The target is a bacterial 8-oxo-dGTP diphosphatase.

Target sequence: MIHVSAAIIKKETGEILICQRGAGGVCEYLWEFPGGKLEPGETSEECLLRECREELGIEIMVQELFAQTTYAYPEITIAFSFFRAKLIQGEPKAEVHESIKWVLPVELKFYEFCPADVAVVERLLVNQ

Starting antibody Fv, with heavy (HC) and light (LC) chains each numbered sequentially: VH: QVQLLESGGGLVQPGRSLRLSCAASGFTISSYSMHWVRQPPGKGLEWVSGSNAYTGTTVYADSVKGRFTISRDSAKNSLHLQMNSLRVEDTALYYCAKGLLYIRGSHLSDNALDIWGQGTMVTVSS VL: AIRMTQSPSSLSASVGDRVTITCRASQSVKRNLNWYQQKPGKAPNLLIYAASRLQSGVPSRFSGSGSGTDFTLTISSLQPEDFATYYCQQYRTREWTFGGGTKVEIK

In silico complex, binder last:
């Protein structure tokens, strides 16, 4: 089983960071919350700190677990853990993504998300 | 074992058609991006076409657009390439290849081809 | 389509040498770049994905670096089984392109 952590990163304005996948693959041009696969021996917090530095060039403070989902392929299951987080330092850069945006929670409904993120987006919309 | 096996190559005259097949075993192609990559004799690799299982998107290199059609047969667990209006420059060894499993973030690994078949040779000659 | 230029097109090296192969894109591909190894008569093998991530089962003597337009594949200590042709491949756009290849030969 592959473990993935993702972060719902909020800045002072209340805006949440969303990232758009690039061309050519599964979920091409769909939106997602940033994160990545856990490395051996890594905690979810360590993974998110590392991924945010590598992918976006930012420092975050990881907060509480918001949601967990699973996505099953015939050969493997991916376990997703979504954490709330705050931006601590830096301006995010789209180092690997097609685009990145800061959006208010209510604006999430205007973006098409990867299947693994849809339920999380729905929960965020209800809480607003 | 995870394998891809191409077939359907051969000698054909310019302007004619061929249909390549790629049989997958050990995994279900519907879960992965699938691609055709060709290699002319003595030359480098050239991406030909890709199929995205999730979006239904098919994409083609400019050199083959309008002439080639990629497709999947989920019942047979196979990938196909219909090649029409063949040209001498289409002569190549045609590989079928599988993308890596989807992984979140900077690891857009489903855009990397981890399993390749042995190839099937297509020769277009008068 | 994004043009990928590899250099050198070929090189000769001895076992134990440090080998460096470069790949340049005609426009930024960010970190959306893969490296493949192909031995004569065989299909390519994936070595590196996302510019610097080592594929499972690939020896640690292989490494990738770079972002934007300039990328490097390094073999820290060349082994007999590393004599092959190496290709970079960008996936920044929907139309993928490979570099022209770099053949590494035994000196």
């Amino acid at each position: 089983m592959i473990h993935v952590s993702a972060a719902i990163i909020k800045k002072e304005t209340g805006e949440i960071l969303i990232c758009q996948r690039g061309a050519g693959g599964v979920c091409e041009y769909l939106w997602e919350f940033p994160g990545g696969k856990l490395e051996p021996g890594e905690t979810s917090e360590e993974c998110l700190l590392r991924e945010c530095r590598e992918e976006l060039g930012i420092e975050i403070m990881v907060q509480e677990l918001f949601a967990q989902t699973t996505y099953a392929y015939p050969e493997i299951t991916i376990a997703f853990s979504f954490f709330r987080a705050k931006l601590i330092q830096g301006e995010p850069k789209a180092e690997v993504h097609e685009s990145i945006k800061w959006v208010l929670p209510v604006e999430l409904k205007f973006y098409e998300f990867c299947p693994a993120d849809v339920a999380v987006v729905e929960r965020l919309l209800v809480n607003q | 074992q995870v394998q891809l096996l191409e077939s359907g190559g051969g000698l054909v005259q310019p302007g004619r058609s061929l249909r390549l097949s790629c049989a997958a075993s050990g995994f279900t192609i519907s879960s992965y991006s699938m691609h055709w990559v060709r290699q002319p004799p003595g030359k480098g690799l050239e991406w030909v076409s890709g199929s995205n299982a999730y979006t239904g998107t098919t994409v083609y290199a400019d050199s083959v657009k309008g002439r080639f059609t990629i497709s999947r047969d989920s019942a047979k667990n196979s990938l196909h390439l219909q090649m029409n209006s063949l040209r001498v420059e289409d002569t190549a060894l045609y590989y079928c290849a599988k993308g890596l499993l989807y992984i979140r973030g900077s690891h857009l690994s489903d855009n990397a081809l981890d399993i390749w078949g042995q190839g099937t040779m297509v020769t277009v000659s008068s | 389509a994004i043009r990928m230029t590899q250099s050198p097109s070929s090189l000769s090296a001895s076992v134990g040498d440090r080998v460096t192969i470069t790949c340049r894109a005609s426009q930024s591909v960010k970190r959306n770049l893969n490296w493949y190894q192909q031995k004569p008569g065989k299909a390519p093998n994936l070595l590196i994905y996302a510019a610097s991530r080592l594929q499972s089962g690939v020896p640690s003597r292989f490494s990738g670096s770079g972002s934007g337009t300039d990328f490097t594949l390094t073999i820290s200590s060349l082994q007999p089984e590393d004599f092959a042709t190496y290709y970079c491949q960008q996936y920044r756009t929907r139309e993928w392109t490979f570099g022209g290849g770099t053949k590494v030969e035994i000196k």

Every structure and effect on binding here is a computed prediction, presumably a reasonable guess but never a measurement.

The first variant is HC L101->R in CDR-H3, where the leucine rests against target Y73 and I76. In the prediction, the substitution appears beneficial to binding, and it enters the working design. Arginine keeps those contacts and adds a salt bridge to target E75, while the backbone of HC G105 gains a hydrogen bond to that of target G35. Arginine's aliphatic stem probably stands in for leucine while its charge suits the acidic neighbor.

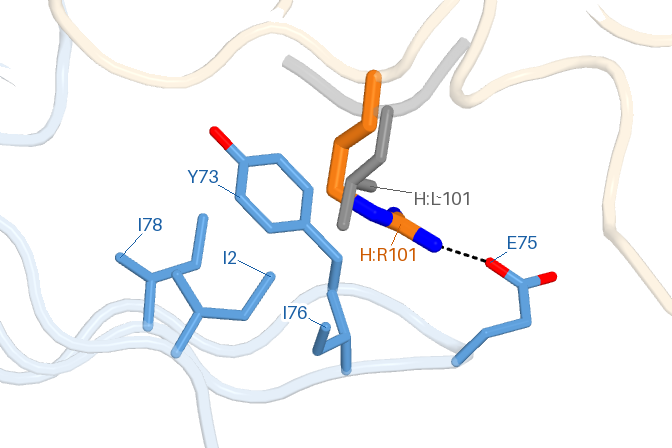
HC L101->R near target Y73, E75 and I76, with the old side chain gray, the new one orange and target residues blue. In every panel, a dashed line is a polar contact in that particular model; the description keeps to bonds found in a majority of the models.

HC T57->Y replaces a CDR-H2 threonine that only grazes target E28. Predicted binding holds, and the working design keeps threonine. Tyrosine engages E28 no more closely despite its size, so this position seems peripheral.

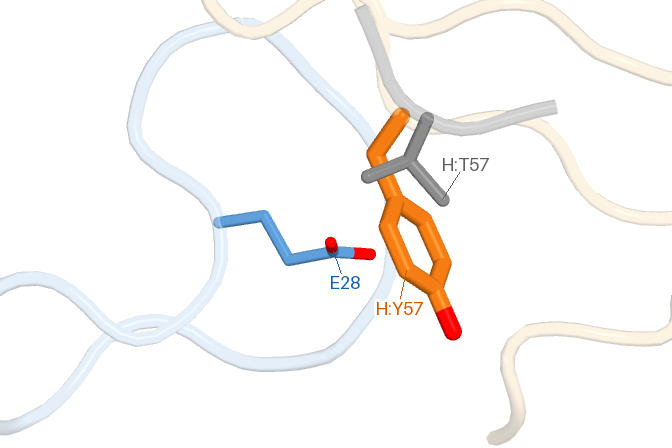
HC T57->Y beside target E28.

In CDR-L1, LC N32->F changes an asparagine that scarcely reaches target V96. Upon this substitution, the complex is predicted to form far more readily, and phenylalanine is carried forward. The ring lies against target V96 and H97, although LC R53 loses its salt bridge to target E39. The likely gain comes from covering a patch that the short, polar amide leaves mostly open.

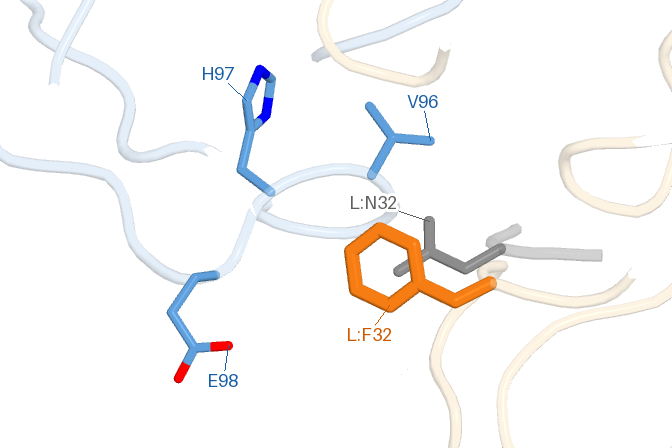
LC N32->F with target V96, H97 and E98.

HC D110->L removes a CDR-H3 aspartate that sits against target G25 and hydrogen bonds to the backbone of V26. The modelled effect on binding is strongly negative, so aspartate stays. Leucine finds no stable contact, HC Y102 loses its hydrogen bond to target E32, and HC R104 leaves target G36. A hydrocarbon cannot replace a polar bond to the backbone, and the wider losses suggest that this bond helps position the loop.

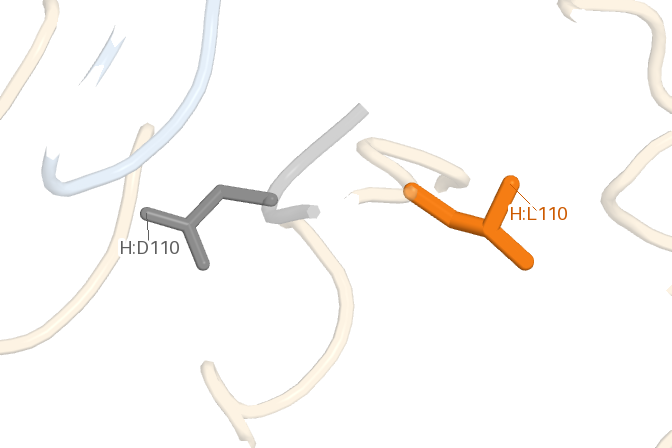
HC D110->L with the old binder overlaid on the new pose and no target residue near enough to draw.

LC R31->F alters a CDR-L1 arginine that lies along target E95 and V96, its backbone hydrogen bonded to that of E95. Predicted affinity falls far below that of the working design, which retains arginine. Phenylalanine touches the same residues but lacks the backbone bond. Also gone are the LC R53 salt bridge to target E54 and a hydrogen bond from HC S106 to target E55. Removing a positive charge beside such an acidic surface plausibly adds to the cost.

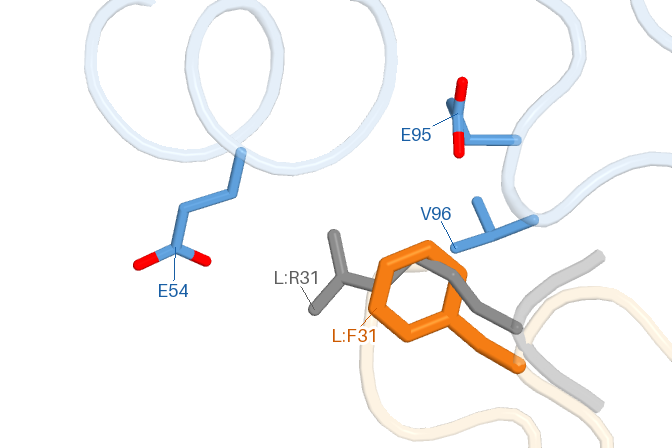
LC R31->F with target E54, E95 and V96.

HC F27->L trims a CDR-H1 ring in marginal contact with target E75. This appears inconsequential for predicted binding and is not adopted. Leucine is just as marginal, and the small gains and losses elsewhere seem to cancel. The target apparently has little use for a ring here.

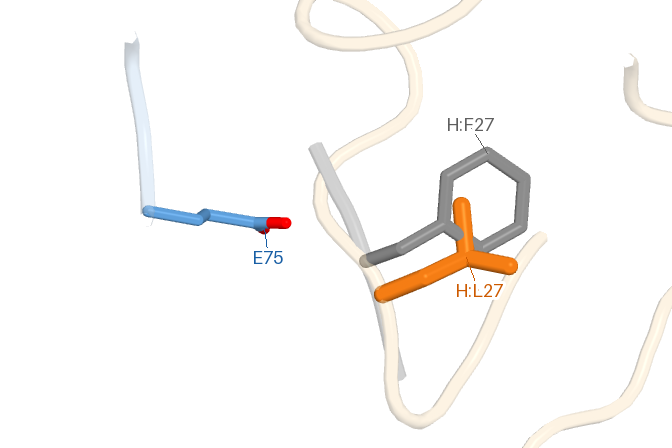
HC F27->L beside target E75.

Further along CDR-H1, HC S31->R puts a long, charged side chain where serine meets target P74. Binding worsens in the prediction, and the working design is unchanged. Arginine still touches P74 but forms no salt bridge with neighboring E75. Meanwhile HC T28 loses its backbone hydrogen bond to target E75, and HC S106 its hydrogen bonds to target E55. The extra bulk may shift how the binder sits.

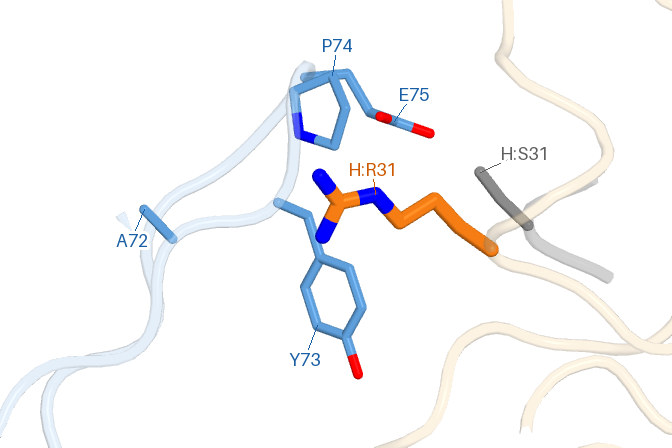
HC S31->R alongside target Y73, P74 and E75.

LC F32->M exchanges the CDR-L1 ring covering target V96 and H97 for a flexible thioether. With this change, the complex is expected to form about as readily, and phenylalanine remains. Methionine covers the same residues, which suggests that the position needs nonpolar bulk with enough reach, whether aromatic or not.

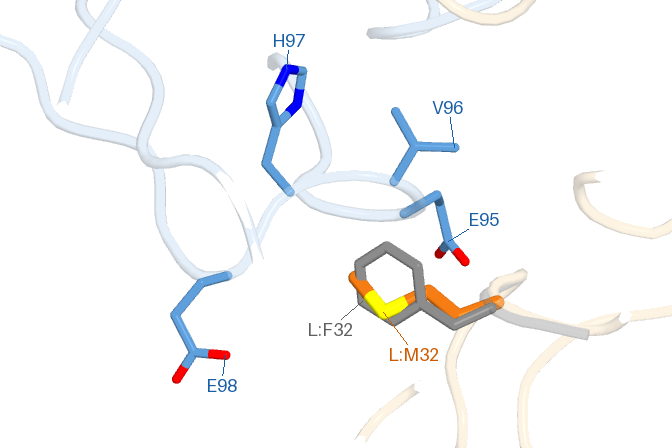
LC F32->M with target E95, V96, H97 and E98.

HC T28->D replaces a CDR-H1 threonine that hydrogen bonds to target E75 through both backbone and side chain. The computed effect on binding is neutral, so threonine stays. Aspartate keeps only the backbone bond, while HC Y102 gains a hydrogen bond to target R21 and HC I103 reaches target I78. Either the hydroxyl contributes little or those gains make up for it.

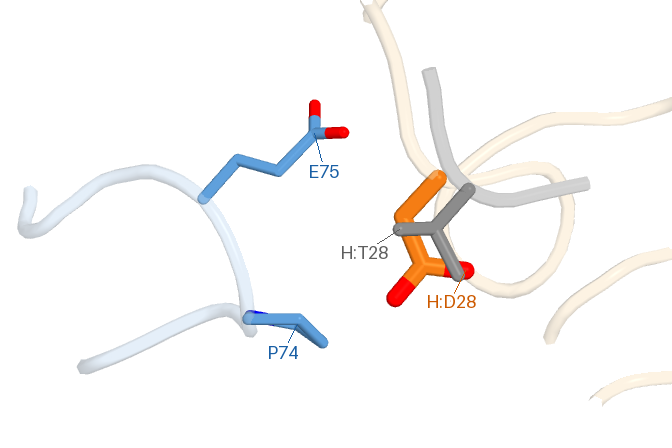
HC T28->D near target P74 and E75.

The next variant pairs HC S31->A in CDR-H1 with HC Y54->F in CDR-H2. The serine contacts target P74, and the tyrosine target V26. Predicted affinity improves over the working design, which takes on both substitutions. Alanine touches target P74 and E75, phenylalanine spreads across target V26, C27 and P115, and HC Y32 settles against target E75. Each substitution removes a hydroxyl and may allow a closer fit, but their contributions cannot be separated.

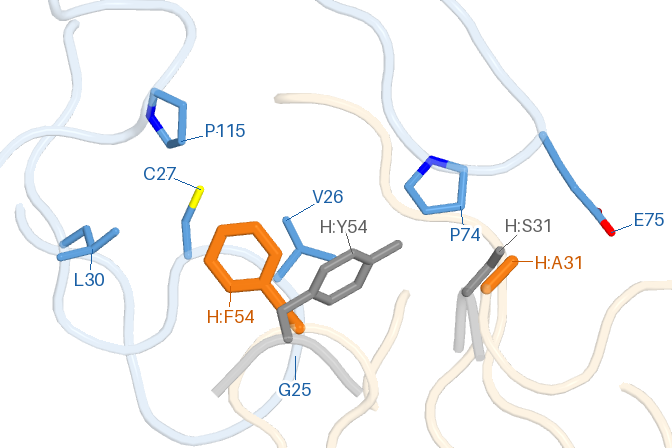
HC Y54->F and HC S31->A with target V26, C27, P74, E75 and P115.

HC N52->L changes a CDR-H2 asparagine that lies against target G25 and hydrogen bonds to its backbone. As modelled, it appears detrimental to binding, and asparagine is kept. Leucine contacts target G24 instead and makes no hydrogen bond. This glycine-rich loop offers mainly backbone, so it probably prefers a polar partner to a nonpolar one of similar size.

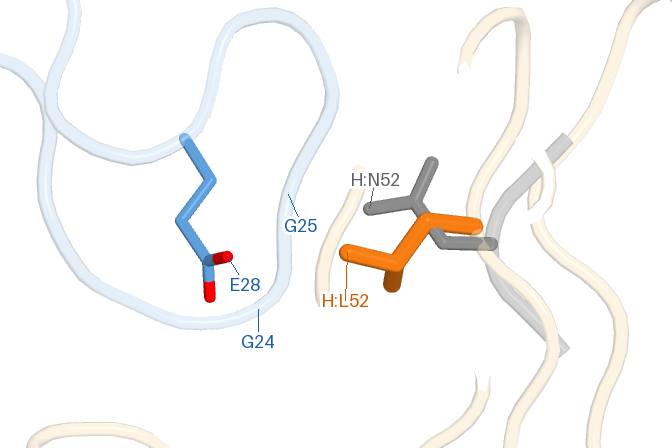
HC N52->L near target G24, G25 and E28.

In CDR-H3, HC L108->D places an acid where leucine just brushes target R21. Computed binding holds, and leucine stays in the working design. Aspartate makes no lasting contact with the target, even with R21. An opposite charge nearby seems to bring nothing unless the geometry lets the side chains pair.

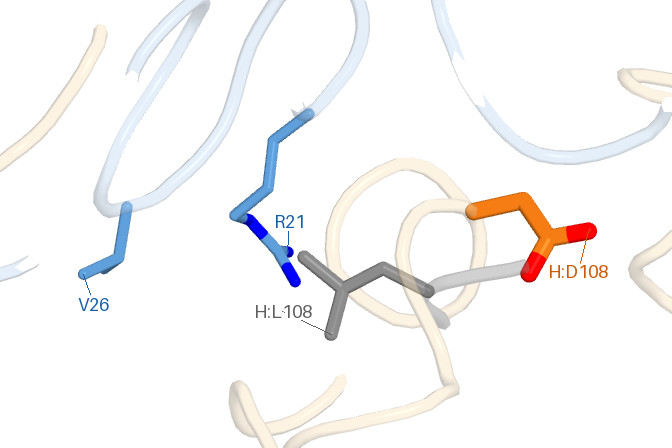
HC L108->D with target R21 and V26.

HC A31->H in CDR-H1 comes together with HC I103->V in CDR-H3. The alanine touches target P74 and E75, and the isoleucine target I2 and K37. Upon the double substitution, the complex is predicted to form less readily, and neither change is kept. Both new residues retain those contacts, and histidine adds a hydrogen bond to target E75, but HC Y32 no longer presses against that glutamate. Crowding at HC 31 would fit the arginine result, though the smaller valine could equally be responsible.

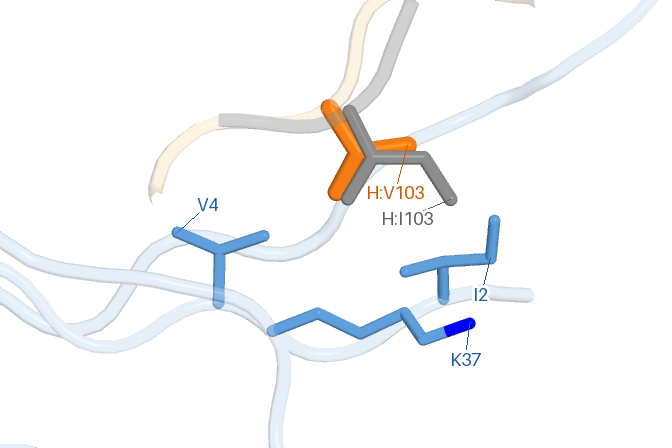
HC I103->V with target I2, V4 and K37.

HC T28->N revisits the CDR-H1 threonine, which now leans on target E75 as well as bonding to it through backbone and hydroxyl. The effect on predicted binding is neutral, and the working design stands. Asparagine keeps the packing and the backbone bond but loses the side-chain bond. Taken with the aspartate variant, this suggests that the backbone does the main work here.

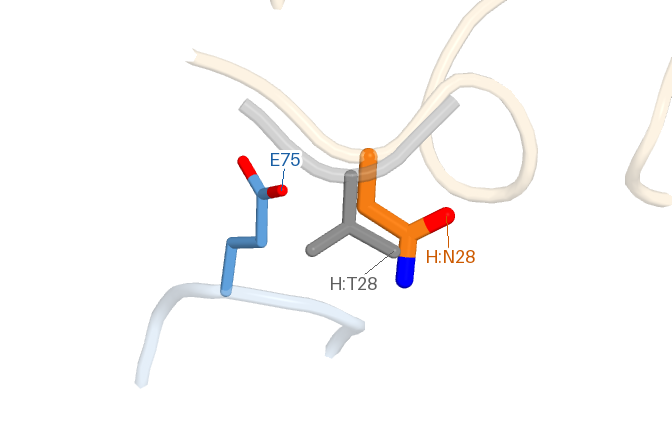
HC T28->N beside target E75.

HC N111->S shortens a CDR-H3 asparagine that hydrogen bonds to the backbone of target A23 and rests on G24. Expected affinity is diminished against the working design, so asparagine remains. Serine preserves the bond but loses the G24 contact, and HC Y32 loosens against target E75. New polar contacts from HC R101 to target P74 and E75 evidently do not compensate. The fit against the glycine-rich loop seems to matter along with the hydrogen bond.

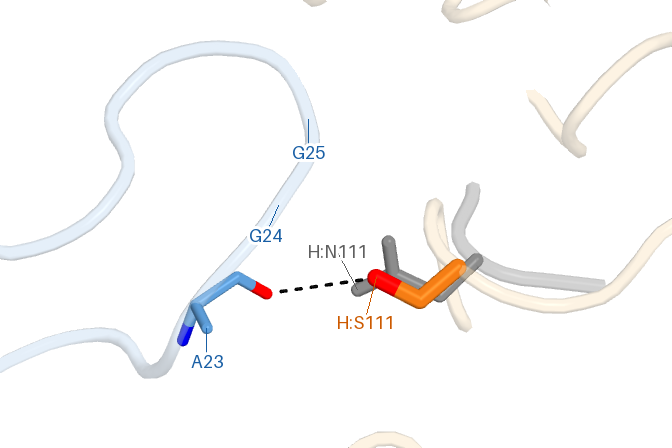
HC N111->S along target A23, G24 and G25.

Another variant combines HC R101->L and HC R104->K in CDR-H3. In the working design, HC R101 contacts target I76, with no steady salt bridge to E75. HC R104 lies against target V4, E32 and F80, forms salt bridges with E32 and D117, and hydrogen bonds to the backbone of F33. The pair appears detrimental to predicted binding and is set aside. Lysine reproduces those polar interactions and also touches target A6, G35 and F82. Leucine keeps the I76 contact, but HC A31 and HC Y32 lose their hold on target E75. The contacts point toward trouble around E75, though this variant alone cannot assign the cause.

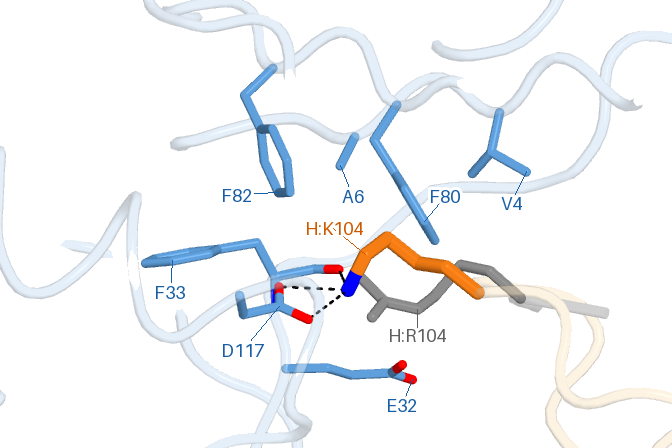
HC R104->K among target V4, E32, F33, F80 and D117.

HC R101->L is then made alone, replacing the arginine against target I76 while HC R104 stays. Predicted binding worsens sharply, and arginine is retained. Leucine contacts target Y73 and I76, but HC A31 and HC Y32 no longer pack against target E75, and HC Y102 leaves target Y73. Arginine may help organize this acidic edge of the site even without a constant salt bridge. The milder loss in the double variant suggests that lysine at HC 104 is tolerated, perhaps even helpful, alongside leucine at HC 101.

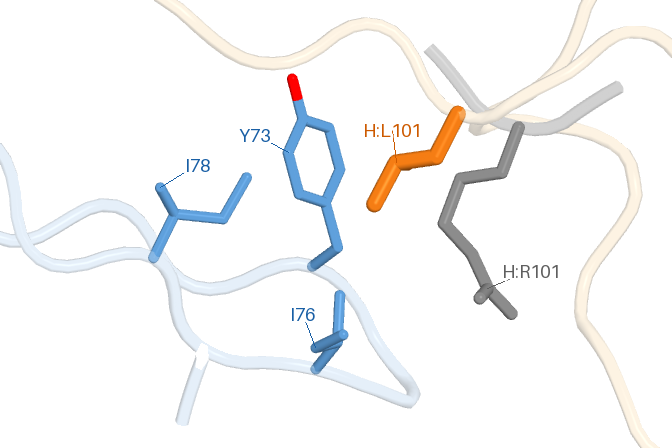
HC R101->L with target Y73, I76 and I78.

The best design overall carries HC S31->A, HC Y54->F, HC L101->R and LC N32->F. It is predicted to bind far better than the starting antibody, and its interface is modelled with confidence.

Final sequence: VH: QVQLLESGGGLVQPGRSLRLSCAASGFTISAYSMHWVRQPPGKGLEWVSGSNAFTGTTVYADSVKGRFTISRDSAKNSLHLQMNSLRVEDTALYYCAKGLRYIRGSHLSDNALDIWGQGTMVTVSS VL: AIRMTQSPSSLSASVGDRVTITCRASQSVKRFLNWYQQKPGKAPNLLIYAASRLQSGVPSRFSGSGSGTDFTLTISSLQPEDFATYYCQQYRTREWTFGGGTKVEIK

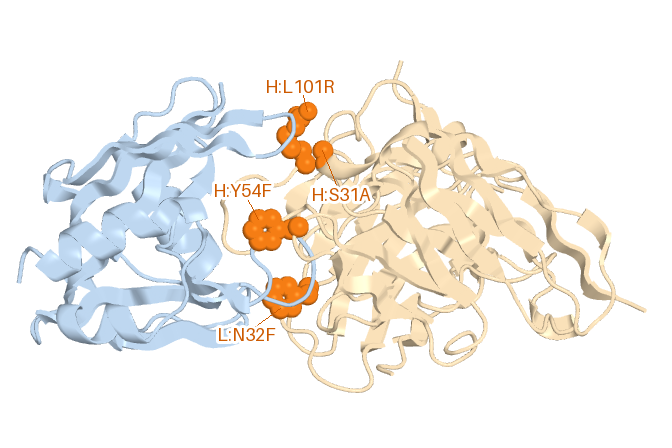
The whole final complex, with the target pale blue, the binder pale orange and the side chains that differ from the start as orange spheres.

Against this target, the predictions favor positive charge at particular places on an acidic surface. Arginine is preferred at HC 101, near target E75, and at LC 31, beside target E95, and the nonpolar replacements tried at both are very costly. HC 104 pairs with target E32 and D117 as either arginine or lysine, although lysine is untested alongside HC R101. LC R53, R92 and R94 also form salt bridges with target glutamates, but their importance is unprobed.

Along the target loop from A23 to V26, the predictions favor polar side chains that bond to the backbone and fit closely against it: HC N52, D110 and N111. Nonpolar bulk belongs at LC 32, where phenylalanine or methionine covers target V96 and H97. Alanine at HC 31 and phenylalanine at HC 54 are favored as a pair, while HC 27, 28, 57 and 108 seem indifferent to the substitutions tried.

The predictions argue against leucine in place of the backbone-binding residues at HC 52 and 110, against shortening HC N111, and probably against bulk at HC 31, where even a positive charge next to target E75 does not pay.